Researcher: The target is a Roadblock/LAMTOR2 domain-containing protein from Thermococcus: MAAVDLVMDKILTDMLEIDGVIGTIVVDKDGLVIESAMKKNLDREAIAGVLHELVSAIKLIGDQFGSGELKEAILEYKNARTFVNPIGADYYLIVIGDSELNLGRMKLELRKVLPKLEEMLY

The starting nanobody, numbered sequentially like the target, is: EVQLVESGGGLVQPGGSLTLSCAASGFSISSYNMAWYRQAPGKKRELVAAIIKSGFAAYMDSVKGRFTISRDNAKNSVYLQMNSLRAEDTAVYYCARKTYREPDDVSWGQGTLVTVSS

All structures and binding outcomes here are computational predictions, not assay results.

Is F56W/Y100P/P103T likely to gain or lose affinity?

Modeller: Likely to lose a great deal. The binder's Phe56 originally rests on the target's Val7, Lys10, Ile11 and Lys116, and its Tyr100 on target Ile34 and Leu121. The variant has no reliable pose, so its new contacts are unknown.

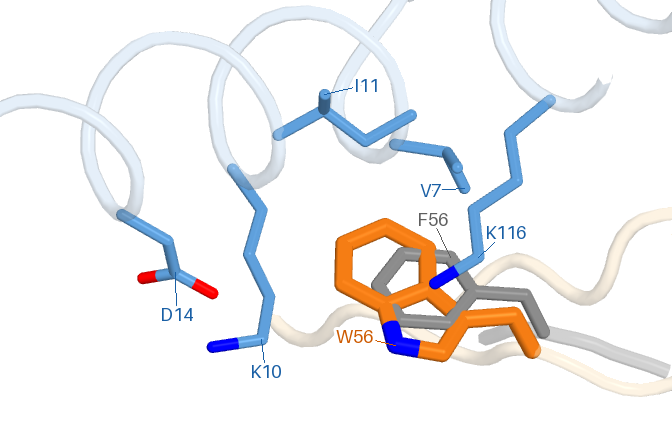
F56W near target Val7, Lys10 and Lys116, with the old side chain gray, the new orange and target residues blue. Dashes in these pictures mark polar contacts in a single prediction; the discussion ignores those that don't recur across predictions.

Researcher: What is the expected affinity change for F56W/R101Y/P103L?

Modeller: A large decrease, again without a dependable pose. Tyrosine cannot keep binder Arg101's salt bridge to target Asp90, and tryptophan may be too bulky at 56.

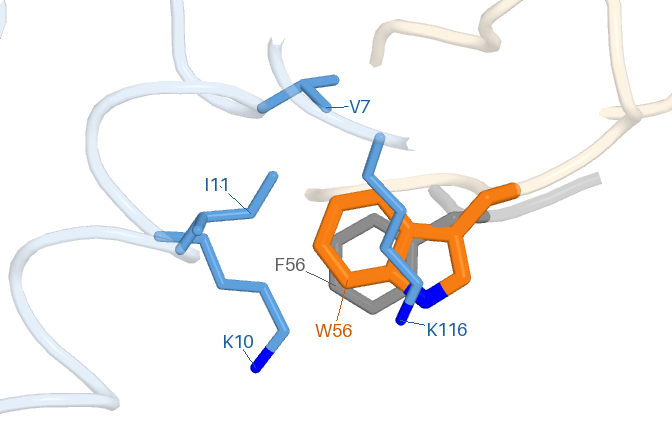
F56W beside target Val7, Lys10, Ile11 and Lys116.

Researcher: Up, down or flat: binding after F56D/R101P/V106L?

Modeller: Predicted down. The binder gives up Phe56's ring and Arg101's charge, and the pose is too uncertain to show what replaces their contacts.

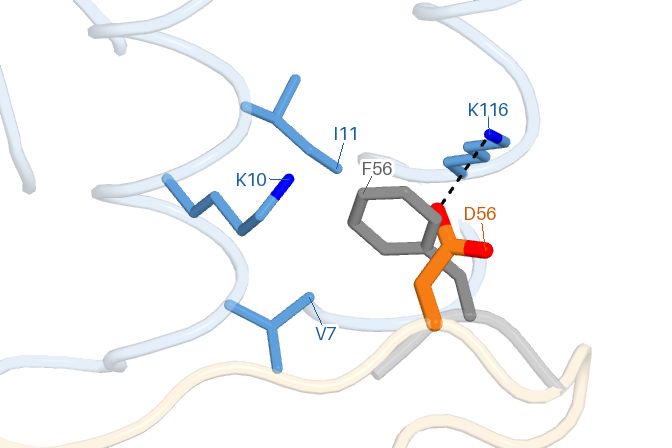
F56D beside target Val7, Lys10, Ile11 and Lys116.

Researcher: Is A57L/Y59S/R101L likely to gain or lose affinity?

Modeller: Likely to lose heavily. Binder Ala57 and Tyr59 only graze the target, whereas Arg101 pairs with its Asp90 and lies against Leu121 and Tyr122. Leucine cannot form that ion pair, but without a trustworthy pose the cause stays open.

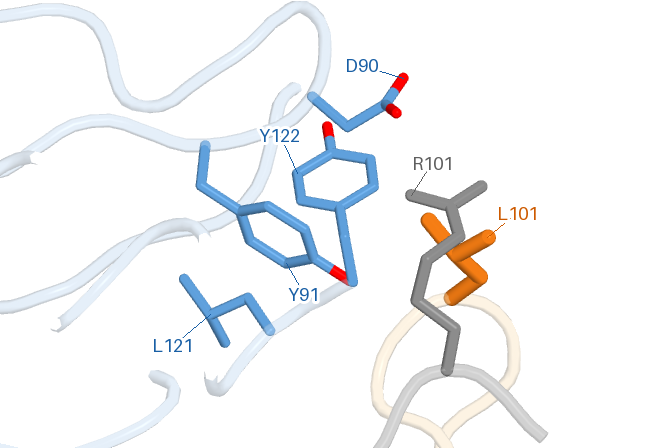
R101L near target Asp90, Leu121 and Tyr122.

Researcher: What affinity change is expected for N33F/K98F/R101P?

Modeller: A large increase, making this the best design so far. In the binder's CDR3, Lys98 hardly reaches target Asp5, while Phe98 sits against Ala3 and Val4, a nonpolar helical patch that plausibly suits a ring. Binder position 33 trades a hydrogen bond to the backbone of target Glu119 for packing against Glu119 and Met120. Pro101 loses the arginine's contacts, so that salt bridge appears dispensable. The binder's Tyr100 also shifts from target Ile34 to Val4, and its Met60 meets target Leu6. All three substitutions carry forward.

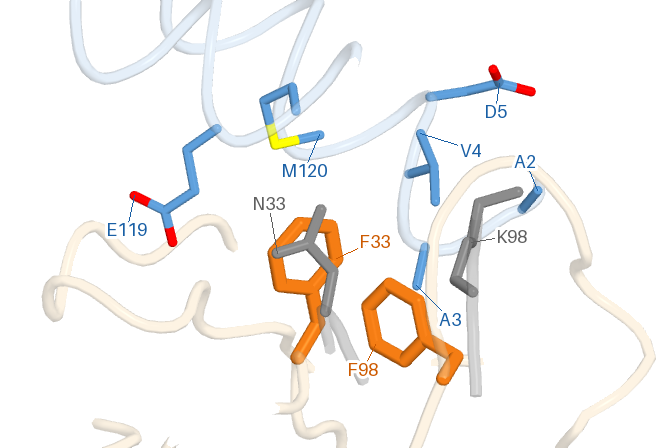
N33F and K98F with target Ala3, Val4, Glu119 and Met120.

Researcher: Is binding up, down or flat after F33I/A50R/S54T?

Modeller: Predicted sharply down, with no settled pose. Binder Ala50 lies close to target Ala3, Leu6 and Val7, where a long, charged arginine probably fits poorly. The binder's Phe33 packing and Ser54 hydrogen bonds, both involving target Glu119, may also suffer.

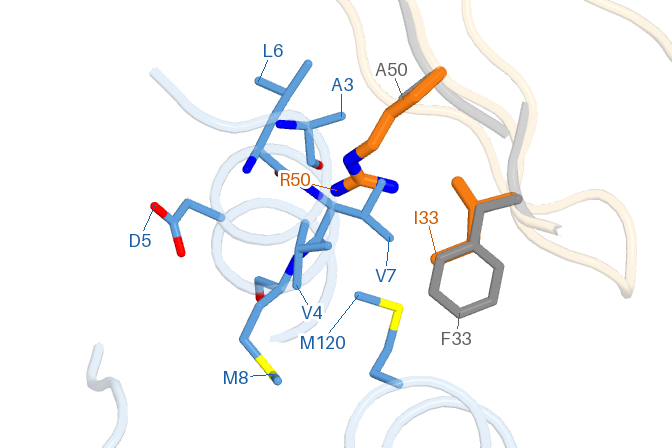
A50R and F33I laid onto the earlier design's pose, near target Ala3, Leu6, Val7 and Met120.

Researcher: Would I52Y/F56E/A58F gain or lose affinity?

Modeller: It is predicted to lose a lot. Binder Ile52 nestles against target Val7, Glu119 and Met120, and binder Ala58 against Leu6, Val7 and Lys10. Aromatic rings could crowd both sites, though no reliable pose confirms it.

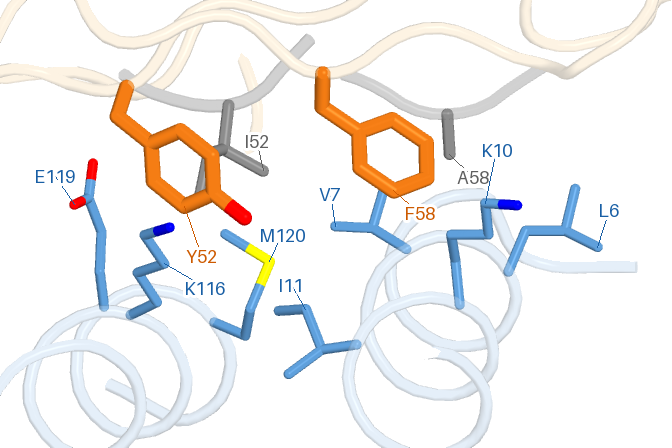
I52Y and A58F with target Leu6, Val7, Lys10 and Met120.

Researcher: What is the expected change for I52S/F98W/Y100W?

Modeller: A large decrease, with the new contacts unresolved. Serine removes binder Ile52's hydrophobic bulk, while the tryptophans enlarge two rings that both contact target Val4. Either could disturb the fit.

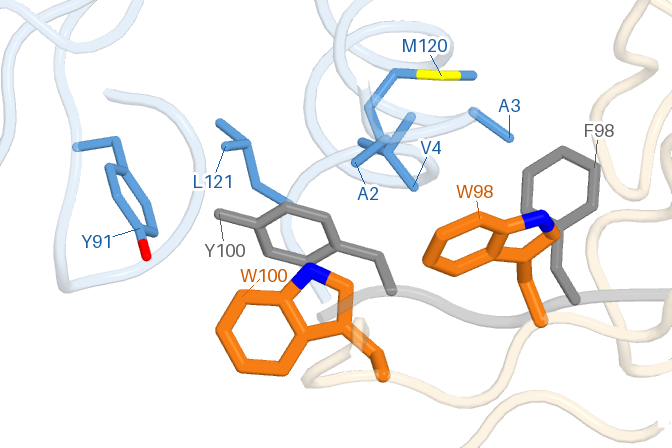
Y100W and F98W near target Ala3, Val4, Met120 and Leu121.

Researcher: Up, down or flat after I52H/F56Q/A58M?

Modeller: Predicted far down. All three original side chains touch target Val7. Making two more polar and lengthening the third may spoil that hydrophobic cluster, but the variant cannot be placed with confidence.

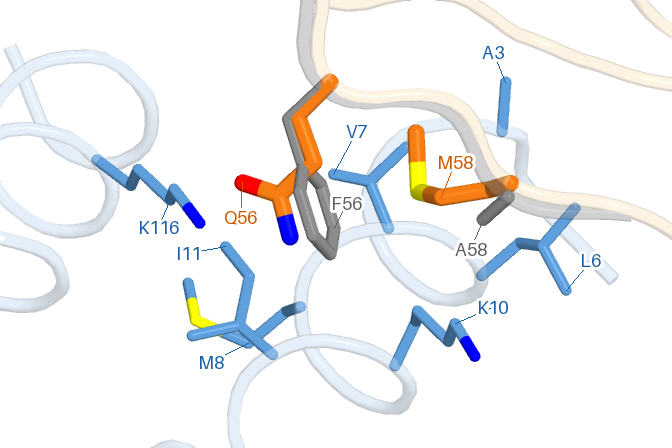
F56Q and A58M laid onto the earlier design's pose, near target Leu6, Val7, Lys10 and Lys116.

Researcher: Is A50R/I52L/F98Y likely to gain or lose affinity?

Modeller: Likely to lose heavily, and its pose is uncertain. Arginine at binder position 50 is again a suspect, although reshaping Ile52 or adding a hydroxyl near target Ala3 and Val4 could contribute.

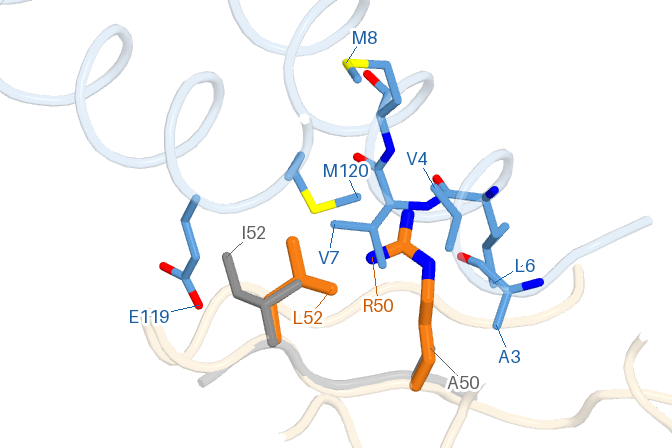
I52L and A50R laid onto the earlier design's pose, near target Ala3, Leu6, Val7 and Met120.

Researcher: What affinity change is expected for K53F/F56D/F98V?

Modeller: A decrease. Binder Phe53 keeps the lysine's contacts with target Glu119. Asp56 exchanges the ring's broad packing for a salt bridge to target Lys116, and Val98 reaches target Ala3 but no longer Val4. Binder Ser54 also loses a hydrogen bond to Glu119. Thinner packing at 98 is one plausible cost.

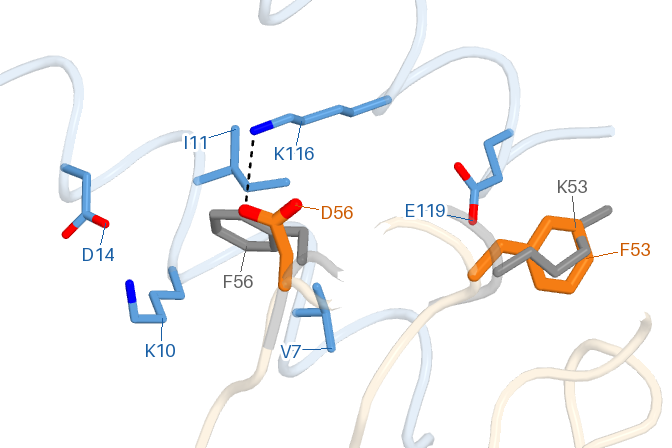
F56D and K53F with target Val7, Lys10, Lys116 and Glu119.

Researcher: Is binding up, down or flat after I52A/Y59L/Y100F?

Modeller: Predicted steeply down. Binder Ala52 loses target Val7 and only brushes Glu119 and Met120, while Phe100 keeps target Val4 but leaves Met120 and Leu121. The binder's Phe33 shifts toward target Ala3 and Val7, and its Ser54 stops hydrogen bonding to Glu119. The hold on the target's C-terminal helix seems to loosen.

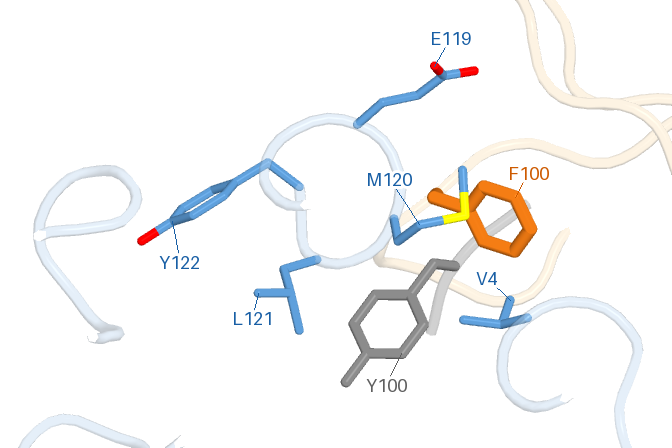
Y100F near target Val4, Met120 and Leu121.

Researcher: Would F33N/F56D/V106L gain or lose affinity?

Modeller: It is predicted to gain greatly, becoming the best design so far with all three substitutions kept. Binder Asp56 gives up target Val7, Lys10 and Ile11 but pairs its negative charge with Lys116. The restored Asn33 only skims the target, and Leu106 makes no lasting contact. Binder Tyr100 picks up target Tyr91, while Lys53 and Ser54 lose their hydrogen bonds to target Glu119. These contacts do not fully explain so large a gain.

This design differs from the earlier F56D/R101P/V106L variant only by K98F. That variant falls below the start and this one stands far above it, so Phe98 makes the difference in this background.

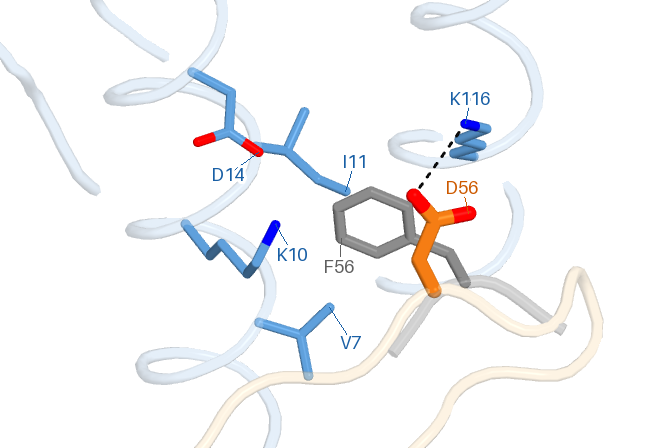
F56D with target Val7, Lys10, Ile11, Asp14 and Lys116.

Researcher: What is the expected change for A50Y/A58G/Y59A?

Modeller: A large decrease, and the binder sits differently. Its Tyr50 lies on target Val7 and Ile11, Gly58 loses the alanine's packing, and Ala59 forms a backbone hydrogen bond to target Lys10. Added bulk at 50 and a missing methyl at 58 may dislodge the earlier arrangement.

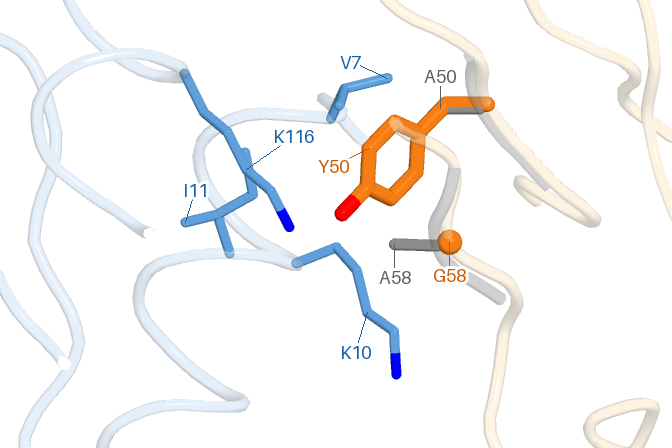
A50Y and A58G, with the old binder laid onto the new pose, near target Val7, Lys10 and Ile11.

Researcher: Up, down or flat after I52M/Y59V/Y100F?

Modeller: Predicted far down. Binder Met52 still meets target Val7 and Met120, and position 59 stays peripheral. Phe100 trades target Tyr91 for Met120. The tyrosine hydroxyl or isoleucine's branching may matter, but these modest contact changes leave the size of the drop unexplained.

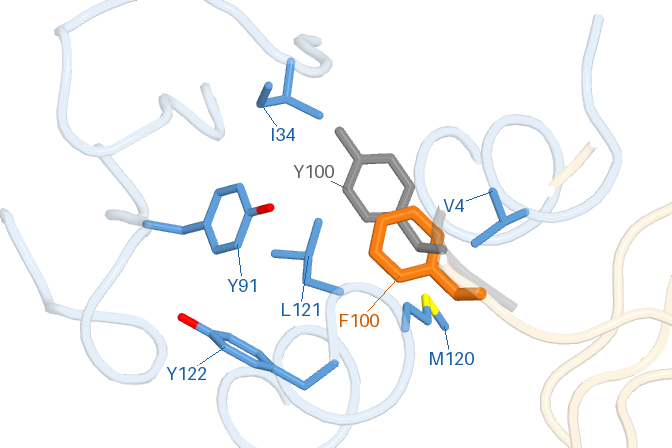
Y100F among target Val4, Tyr91, Met120 and Leu121.

Researcher: Is I52L/S54N/T99M likely to gain or lose affinity?

Modeller: Likely to lose a great deal. Binder Leu52 retains target Val7 and Met120, Asn54 loosens the serine's contact with target Lys116, and Met99 grazes target Tyr122 instead of Val4. Side-chain shape may be responsible, though the contacts reveal no clear cause.

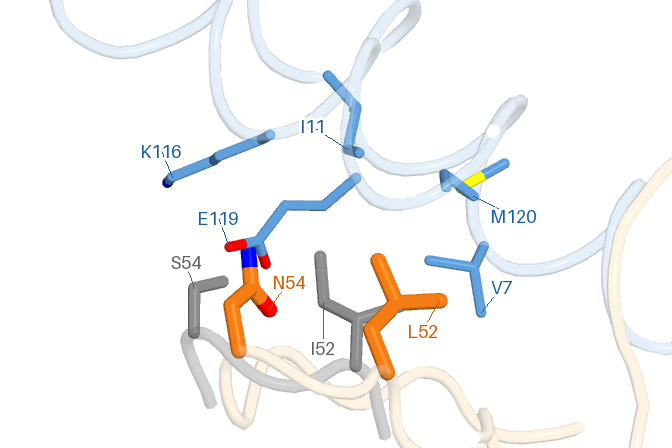
I52L and S54N near target Val7, Lys116, Glu119 and Met120.

Researcher: Which design is best overall?

Modeller: The one carrying F56D/K98F/R101P/V106L relative to the start, with a confidently modelled interface and far better predicted binding: EVQLVESGGGLVQPGGSLTLSCAASGFSISSYNMAWYRQAPGKKRELVAAIIKSGDAAYMDSVKGRFTISRDNAKNSVYLQMNSLRAEDTAVYYCARFTYPEPDDLSWGQGTLVTVSS

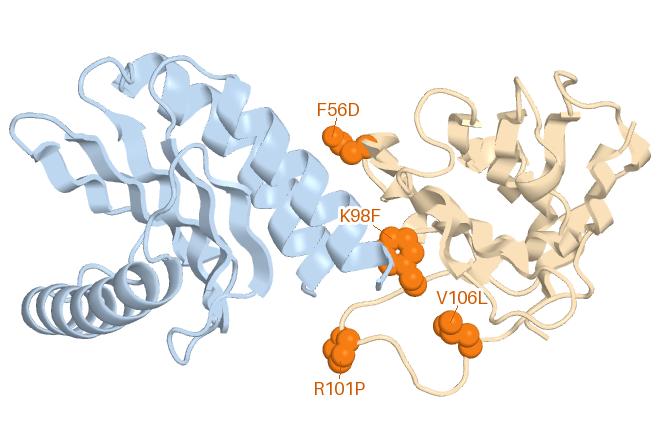
The final complex, target pale blue and binder pale orange, with side chains that differ from the start as orange spheres.

Researcher: What does this target want from a binder?

Modeller: The predictions favor close hydrophobic packing on its two terminal helices. The clearest case is binder Phe98 on target Ala3 and Val4. Alongside it, the binder's Ile52 spans target Val7 and Met120, its Tyr100 meets Val4, Tyr91 and Leu121, and its Leu47, Ala58 and Met60 gather around target Leu6. On the polar side, the favored design sets Ser54 and an acidic Asp56 against target Lys116, and Lys53 against target Glu119, though Asp56 appears in an improvement only together with Phe98.

The predictions argue against bulk at binder positions 50 and 58, and against replacing Ile52, Phe98 or Tyr100, even with similar residues. Every variant doing so fares worse, but each also carries other substitutions, so those individual preferences remain inferences.